# Side-chain changes in an antibody Fv against a DUF1330 protein

A phenylalanine on a helix stood out in the modelled binding site of the target, a bacterial DUF1330 domain-containing protein. Around it lay more helical surface, neighbouring strands and a short loop. The binder was an antibody Fv. Every structure here was computed, and each effect on binding came from calculation rather than experiment.

Target sequence: MAQPMFVLVQFNVKDFPKYFEQYGSLMSAVVGKFGGQFLAASGDVVVQEGQSSGNLTAIIRFPSKEAATAMYESEEYAPLKAKRINELTDGGNLIFIPGLETI

Starting binder: VH: EVQLVESGGGLVQPGGSLRLSCAASGFTFSIYLMNWVRQAPGKGLEWVGQIIPKLFYGTTHYAESVKGRFTISRDDSKNSLYLQMNSLKTEDTAVYYCARGNFFNPSDIYWGQGTTVTVSS VL: DIVMTQTPLSLSVTPGQPASISCKSSQSLPEVAGVTFLNWVLQKPGQSPQRLIYEVSKRDSGVPDRFSGSGSGTDFTLKISRVEAEDVGVYYCMQSGIRFTFGQGTKLEIK

Modelled complex:
């Protein structure tokens, strides 16, 4: 069994309907192909301390580092990644977090 | 099991208003994208509009044929989707369906039962 | 905007014989990770639409294996290997990747 990889995203989305229509609805298929699973997503996070980053926060679990890396670097994701970065968002974070235990 | 049940259809005069409801059960309503689709007598299916989960600001989109006249809303505490139809035209006569969508999986679609709206003098 | 065109619009089939329905889009449907969000739905007389096929070729739960879908790009096909009386109704192709867009429907009748 491999240690899972968690992907935390915090994006500054410019236009939510456009983002979901042109990126979100298609990106789910790529994430699923590489074994990823959305665990949480919200545009309305509850801030207990400090400040939230961006206006969209999500957590995706992959079965391994290799799976998450393969998805992120895939030819299938590349055009979606480009559209997200260049058209649909004004920056943000996409962070890989190793899981603490194997699954 | 997933269920979607529309209600509120009926006979209304041109220029009138009508509000449709869609009652949802068997799933976590608040995280799903919801659609309205209609079918005029003897015609095919036509998408009317959608509303995104309120977790993502609850924005709406509409077909050009209904923009400015129809308003989609949702009440997650009541597991309910609504279609407010104003300035109705005879062309709006149709069976109206709600349909559940999933914005992380465009293949995940579930259809309701339908309710009939008749717009005539 | 994407336009979906079905042929034929009406089909009359002897029970036990095959049937084939074509769906052509005005532009290539979005394809991500080898997935195209092309669906086939059946509306039986007096009923709401029911999904038969999703992602071009995947059968929905409970759909008999006599139904099969195929295609890519702009050209998609639904086949019924042996038509049965319960198969009567109107078949729609629809894409769900960017909102919903429907074909005009194909009415299937038994001879």
């Amino acid at each position: 069994m491999a240690q899972p990889m968690f992907v935390l995203v915090q994006f500054n989305v410019k236009d939510f309907p456009k983002y979901f229509e042109q990126y979100g609805s298609l990106m789910s298929a790529v994430v699923g192909k590489f074994g990823g699973q959305f665990l949480a997503a919200s545009g309305d996070v509850v801030v207990q301390e400090g400040q939230s980053s961006g206006n969209l926060t999500a957590i995706i679990r992959f079965p391994s580092k290799e799976a998450a890396t393969a998805m992120y670097e895939s030819e299938e994701y590349a055009p979606l990644k480009a559209k997200r970065i260049n058209e649909l968002t004004d920056g943000g974070n996409l962070i890989f977090i190793p899981g603490l235990e194997t699954i | 099991e997933v269920q979607l049940v529309e209600s509120g259809g009926g006979l209304v005069q041109p220029g009138g208003s009508l509000r449709l409801s869609c009652a949802a059960s068997g799933f976590t309503f608040s995280i799903y994208l919801m659609n309205w689709v209609r079918q005029a007598p003897g015609k095919g299916l036509e998408w009317v509009g959608q509303i995104i989960p309120k977790l993502f600001y609850g924005t709406t989109h509409y077909a050009e044929s209904v923009k400015g006249r129809f308003t989609i809303s949702r009440d997650d505490s009541k597991n309910s989707l609504y279609l407010q139809m104003n300035s109705l035209k005879t062309e709006d006569t149709a069976v109206y369906y709600c349909a559940r969508g999933n914005f992380f999986n465009p293949s995940d679609i579930y259809w309701g039962q339908g309710t009939t709206v008749t717009v005539s003098s | 905007d994407i336009v979906m065109t079905q042929t034929p619009l009406s089909l009359s089939v002897t029970p036990g014989q095959p049937a084939s329905i074509s769906c052509k889009s005005s532009q290539s449907l979005p394809e991500v990770a080898g997935v195209t969000f092309l669906n086939w739905v059946l509306q039986k007389p007096g009923q709401s639409p029911q999904r038969l096929i999703y992602e071009v070729s995947k059968r929905d739960s409970g759909v008999p294996d006599r139904f099969s879908g195929s295609g890519s790009g702009t050209d998609f096909t639904l086949k019924i290997s042996r038509v049965e009386a319960e198969d009567v109704g109107v078949y729609y192709c629809m894409q769900s990747g960017i909102r919903f867009t429907f074909g005009q429907g194909t009415k299937l009748e038994i001879k």

Binder residues carry H: for the heavy chain or L: for the light chain, and unprefixed residues belong to the target. Numbering is sequential along each chain and follows no antibody scheme.

In the starting model, H:Ile52, H:Phe56 and H:Phe103 surrounded that phenylalanine, Phe20. CDR-H2 also reached the loop at Gly43, while CDR-L1 covered Leu26 and Val30, and CDR-L3 met Glu21 and Ser25.

## H:p.Phe104Ala

Predicted binding with H:p.Phe104Ala worsened. In CDR-H3, H:Phe104 had rested against Phe38 and hydrogen-bonded through its backbone to Ser28. The mutant could not be placed reliably on the target, so loss of aromatic packing was only a plausible explanation. The starting design was kept.

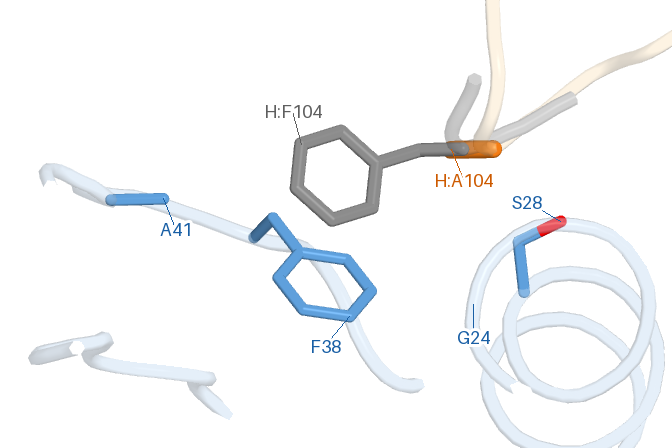
H:p.Phe104Ala is laid onto the earlier design's pose near Ser28 and Phe38, with the old side chain gray, the new one orange and target residues blue. The close-ups each come from a single predicted structure, whose polar contacts are dashed; a bond that most other predictions lack is treated as absent in the text.

## H:p.Phe103Leu

There was reason to expect that H:p.Phe103Leu made binding much stronger. This CDR-H3 position touched Phe20 before and after the change. Nearby, H:Phe56 gained contact with Phe16 and Gly43, and H:Phe104 with Phe20. The smaller, still hydrophobic leucine may have let those rings settle closer. The mutant became the best design so far.

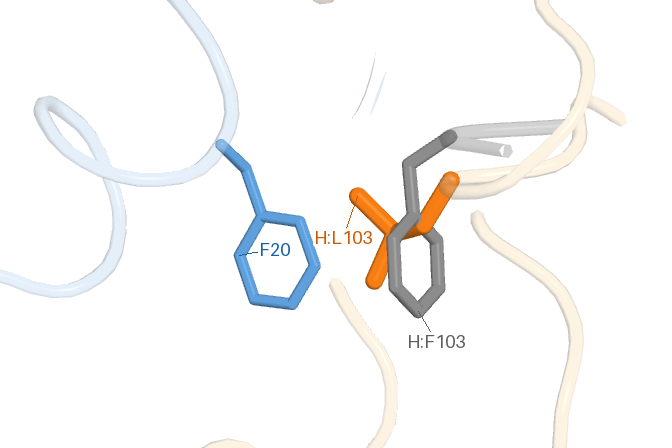
H:p.Phe103Leu is shown beside target Phe20.

## H:p.Ile52Phe

H:p.Ile52Phe was predicted to make the Fv bind better. In the best design so far, H:Ile52 of CDR-H2 no longer touched the target consistently. Phenylalanine reached Phe16, Pro17 and Phe20, suggesting that its longer, flat side chain bridged a gap to this nonpolar helix face. The change was carried forward.

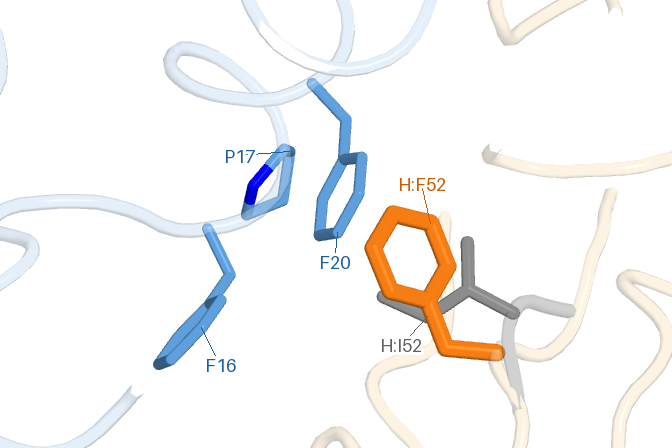
H:p.Ile52Phe is shown with target Phe16, Pro17 and Phe20.

## H:p.Leu103Ala

The modelled complex bearing H:p.Leu103Ala was likely looser than that of the best design so far. Alanine still touched Phe20 and added a backbone hydrogen bond with Ser25, while L:Arg99 gained a salt bridge to Glu21. However, H:Phe52 lost Phe16 and H:Phe56 lost Gly43. A methyl group probably filled too little space for the polar gains to compensate, and leucine stayed.

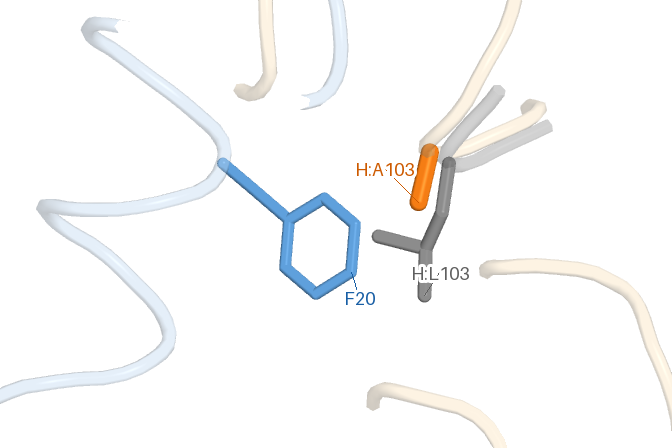
H:p.Leu103Ala is shown beside target Phe20.

## H:p.Leu55Ser

The H:p.Leu55Ser mutant was computed to bind more tightly than the best design so far. Like leucine, serine at this CDR-H2 position lay against Ser42 and made backbone hydrogen bonds with Gly43 and Asp44. Framework residue H:His61 newly touched Pro17. Backbone pairing apparently needed no bulky side chain, though the unchanged local contacts did not explain the gain. Serine was adopted.

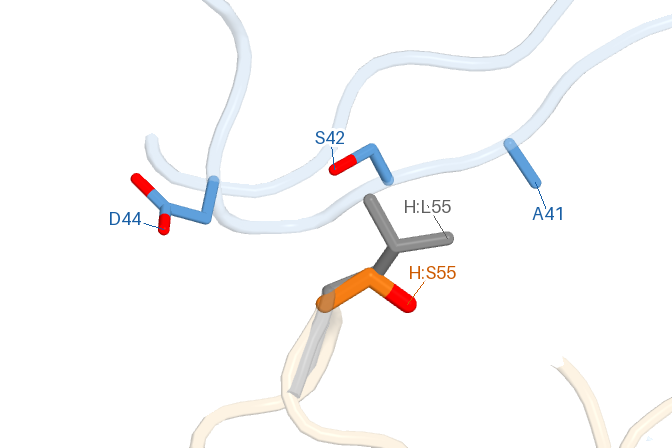
H:p.Leu55Ser is shown with target Ala41, Ser42 and Asp44.

## H:p.Leu103Phe

Modelled binding weakened with H:p.Leu103Phe, which restored the starting residue. Either side chain touched Phe20, so the contacts alone gave no reason. The result agreed with the earlier comparison, suggesting that leucine's branched shape fitted better than a ring. Leucine was retained.

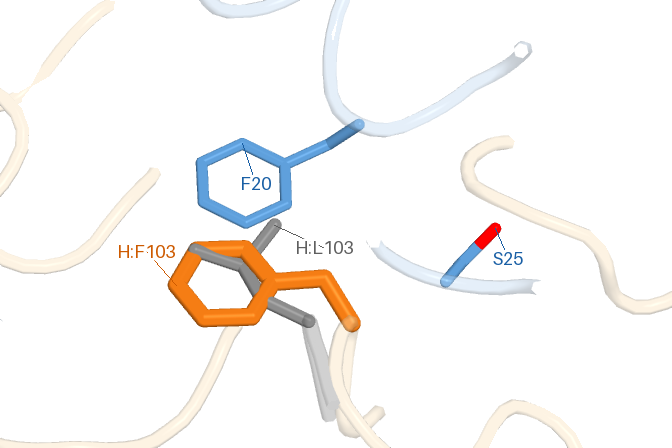
H:p.Leu103Phe is shown with target Phe20 and Ser25.

## L:p.Val32Lys

L:p.Val32Lys was expected to make binding much weaker. In CDR-L1, valine had leaned on Leu26. Lysine kept that contact and reached Leu80, and H:Phe104 gained a backbone hydrogen bond to Ser28. The likely cost was drawing a charged group out of water toward leucines that could not neutralize it. The change was dropped.

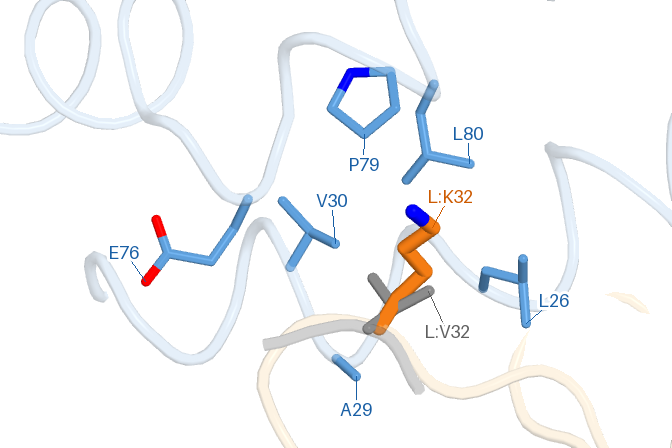
L:p.Val32Lys is shown with target Leu26, Val30, Glu76 and Leu80.

## H:p.Tyr57Gly

In the prediction, H:p.Tyr57Gly made the Fv bind better. This CDR-H2 tyrosine had contacted Phe16 and Gly43 and hydrogen-bonded to the Gly43 backbone. Glycine only grazed Phe16, and H:Ser55 lost its contact with Ser42 and its backbone bond with Asp44. These losses did not explain the improvement, although glycine's backbone freedom may have eased strain in the loop. Glycine was carried forward.

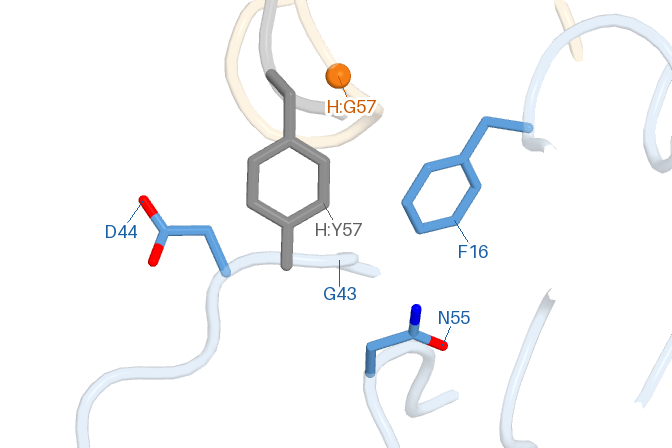
H:p.Tyr57Gly is shown with target Phe16, Gly43 and Asp44.

## H:p.Asn105Glu

The predicted complex bearing H:p.Asn105Glu was about as tight as that of the best design so far. Both asparagine and glutamate merely brushed Ser28, so this CDR-H3 side chain probably remained exposed enough to tolerate a charge. Asparagine stayed.

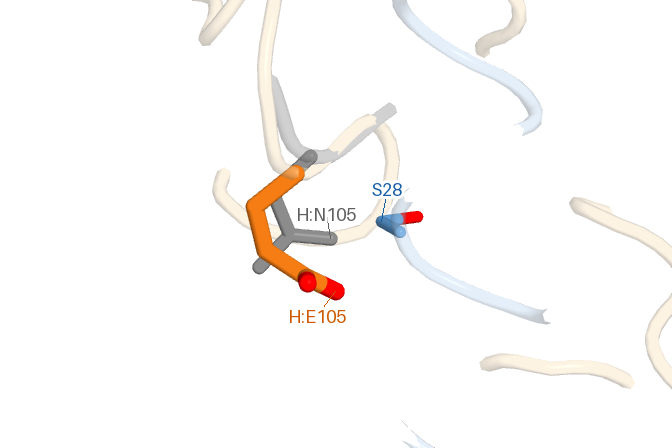
H:p.Asn105Glu is shown beside target Ser28.

## L:p.Phe37Tyr

The L:p.Phe37Tyr mutant was modelled to bind about as tightly as the best design so far. This CDR-L1 residue exchanged packing against Leu26 for a hydrogen bond to Ser28, which also gained a bond with the H:Phe104 backbone. The polar gains may have roughly offset the lost hydrophobic contact. Phenylalanine was kept.

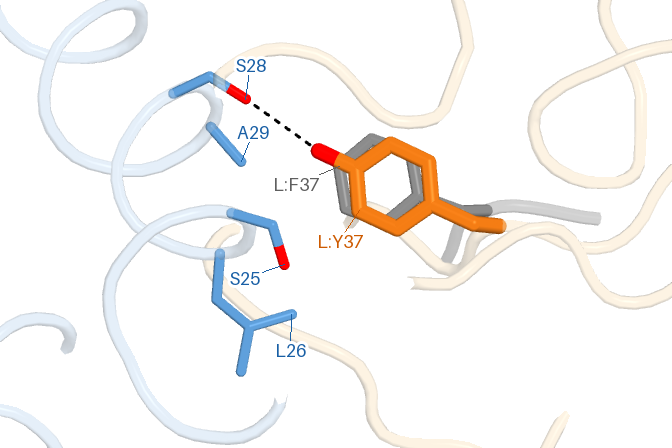
L:p.Phe37Tyr is shown with target Ser25, Leu26, Ser28 and Ala29.

## H:p.Phe56Ser

Computed binding with H:p.Phe56Ser worsened. The CDR-H2 ring had nestled among target Phe16, Phe20, Ala41, Ser42, Gly43 and Leu56, spanning helix, strands and loop. Serine retained only Phe20, although H:Ser55 regained Ser42. A small polar side chain probably left this largely nonpolar hollow underfilled. The change was set aside.

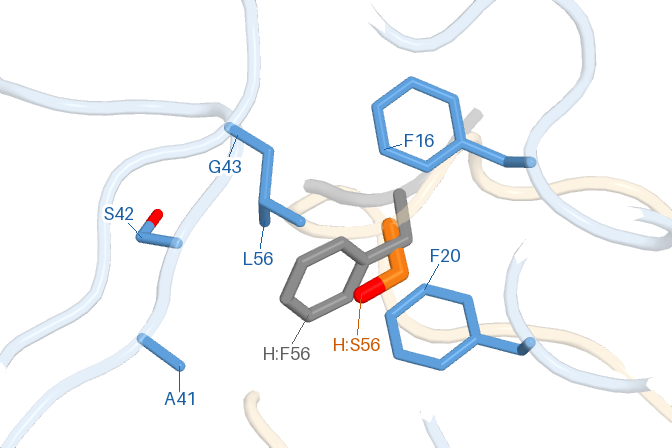
H:p.Phe56Ser is shown with target Phe16, Phe20, Ala41 and Leu56.

## H:p.Leu103Arg

There was reason to expect much weaker binding from H:p.Leu103Arg. Arginine still touched Phe20 and added a backbone bond with Ser25, while the H:Phe104 backbone bonded to Ser28. In CDR-L3, however, L:Ile98 lost Phe20. A long, charged side chain probably disturbed the hydrophobic cluster and was costly to bury. Leucine remained.

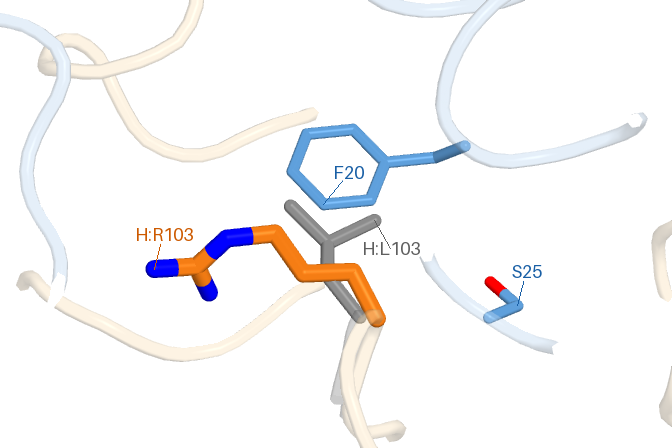
H:p.Leu103Arg is shown with target Phe20 and Ser25.

## L:p.Val35Ile

L:p.Val35Ile made no appreciable difference to predicted binding. Both side chains at this CDR-L1 position rested on Ala29, and isoleucine's extra carbon apparently found nothing more to cover. Valine was retained.

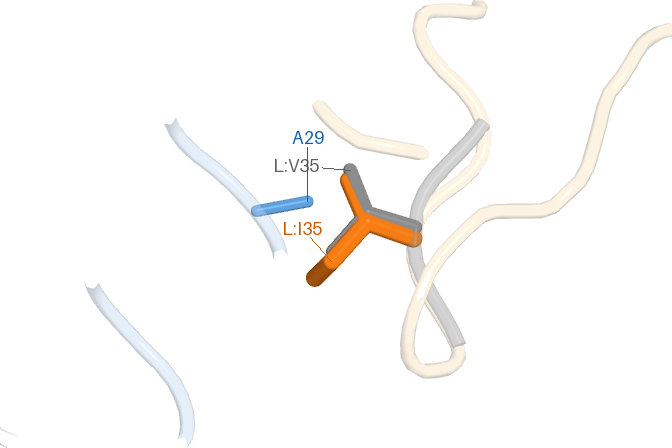
L:p.Val35Ile is shown beside target Ala29.

## H:p.Asn105Ser

The modelled complex with H:p.Asn105Ser was likely no tighter or looser than with the best design so far. Asparagine had only skimmed Ser28, and serine made no lasting target contact. Together with the glutamate result, this suggested that the side chain contributed little. The change was not carried forward.

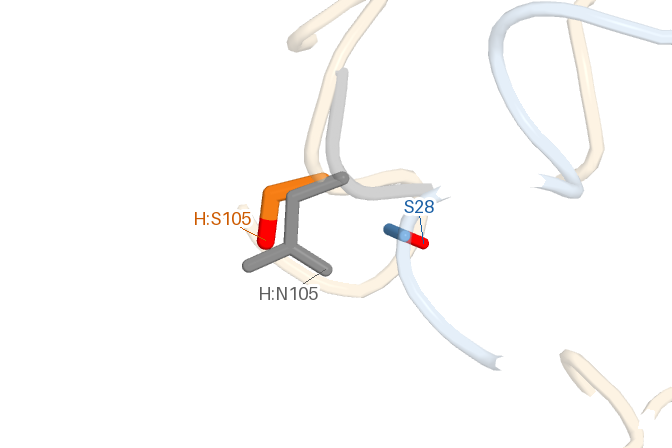
H:p.Asn105Ser is shown beside target Ser28.

## H:p.Pro106Lys

The H:p.Pro106Lys mutant was predicted to bind less tightly than the best design so far. In CDR-H3, proline had sat against Ser25. Lysine touched Ser25 and Leu26, formed a salt bridge with Glu21 and made a backbone bond with Ser25. H:Leu103 also bonded to the Ser25 backbone, and H:Asn105 gained packing and a hydrogen bond at Ser28.

The added contacts did not account for the outcome. Proline restricts its own backbone, and losing that restraint may have cost more than they returned. Proline stayed.

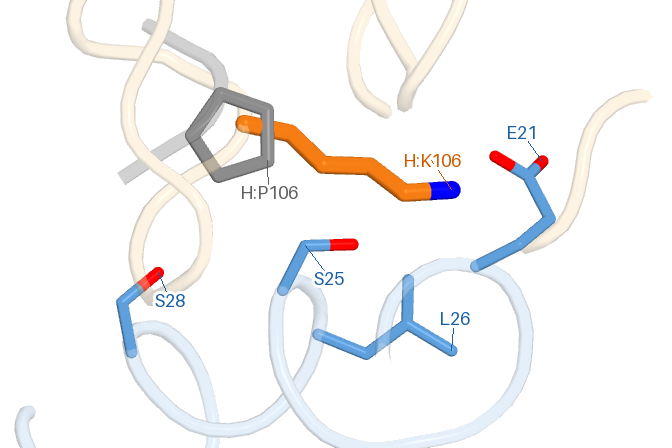
H:p.Pro106Lys is shown with target Glu21, Ser25, Leu26 and Ser28.

## H:p.Phe52Ser

Predicted binding declined with H:p.Phe52Ser. In the best design so far the ring lay against Pro17, whereas serine found no stable contact. H:Thr59 picked up Pro17, but L:Phe37 lost Leu26. Like isoleucine earlier, serine seemed too short to engage the helix dependably. Phenylalanine was kept.

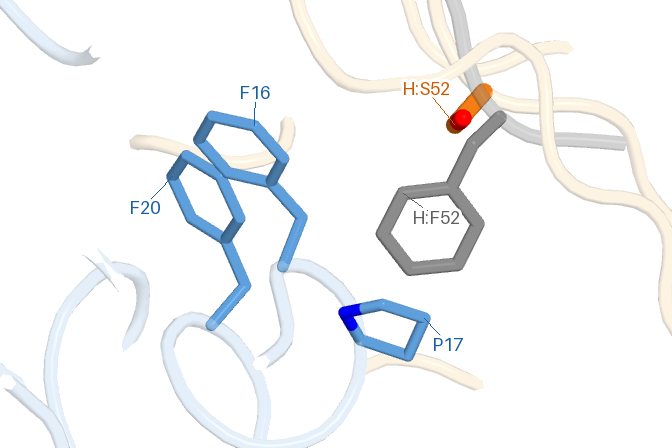
H:p.Phe52Ser is shown with target Phe16, Pro17 and Phe20.

## H:p.Leu103Trp

H:p.Leu103Trp was expected to make binding weaker. Tryptophan kept Phe20 and reached Ala41, but H:Phe104 lost both of those contacts and L:Phe37 lost Leu26. The large indole appeared to take space from its neighbour, consistent with the preference for leucine over phenylalanine. The change was dropped.

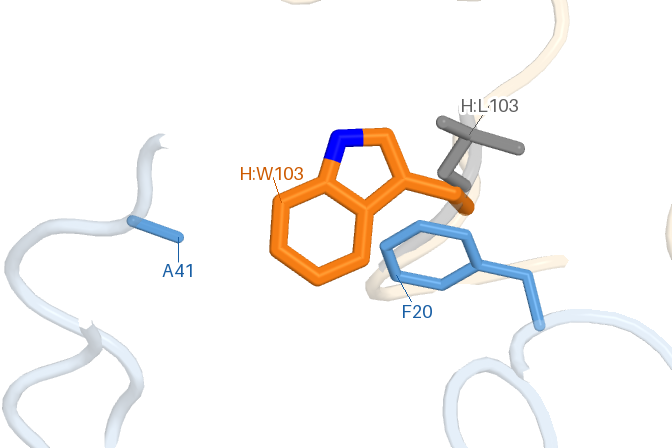
H:p.Leu103Trp is shown with target Phe20 and Ala41.

## The best design overall

The top-ranked design combined H:p.Ile52Phe, H:p.Leu55Ser, H:p.Tyr57Gly and H:p.Phe103Leu with an unchanged light chain. It was predicted to bind far better than the start, and its interface was modelled with confidence.

Final binder: VH: EVQLVESGGGLVQPGGSLRLSCAASGFTFSIYLMNWVRQAPGKGLEWVGQIFPKSFGGTTHYAESVKGRFTISRDDSKNSLYLQMNSLKTEDTAVYYCARGNLFNPSDIYWGQGTTVTVSS VL: DIVMTQTPLSLSVTPGQPASISCKSSQSLPEVAGVTFLNWVLQKPGQSPQRLIYEVSKRDSGVPDRFSGSGSGTDFTLKISRVEAEDVGVYYCMQSGIRFTFGQGTKLEIK

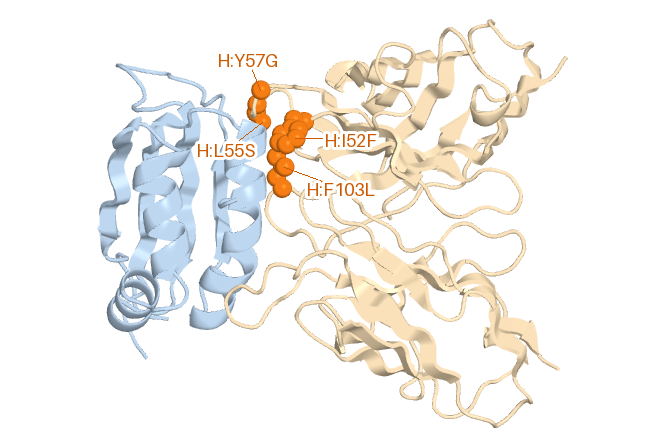
The whole final complex is shown with the target pale blue, the binder pale orange and the side chains that differ from the start as orange spheres.

## What the predictions favored for this target

The predictions favored a well-fitted hydrophobic cluster around Phe20. It drew on aromatic rings at H:Phe56 between helix and strands, at H:Phe104 against Phe20, Phe38 and Ala41, and at H:Phe52 over Pro17. At H:103, a medium aliphatic side chain did best, with leucine outranking smaller, aromatic and charged alternatives.

Near the Gly43 loop, the models preferred small residues, H:Ser55 and H:Gly57, with serine keeping a backbone hydrogen bond to the target. Proline was preferred to lysine at H:106, beside Ser25. The light chain covered Leu26 and Ala29 with nonpolar side chains, tolerating isoleucine at L:35 and tyrosine at L:37. H:105 accepted either polar replacement tried.

The predictions argued against shrinking the interface phenylalanines at H:52, H:56 and H:104, crowding H:103, or placing positive charge at H:103 or L:32. Extra hydrogen bonds and salt bridges were a poor guide on their own, since several mutants gained them and still had weaker predicted binding.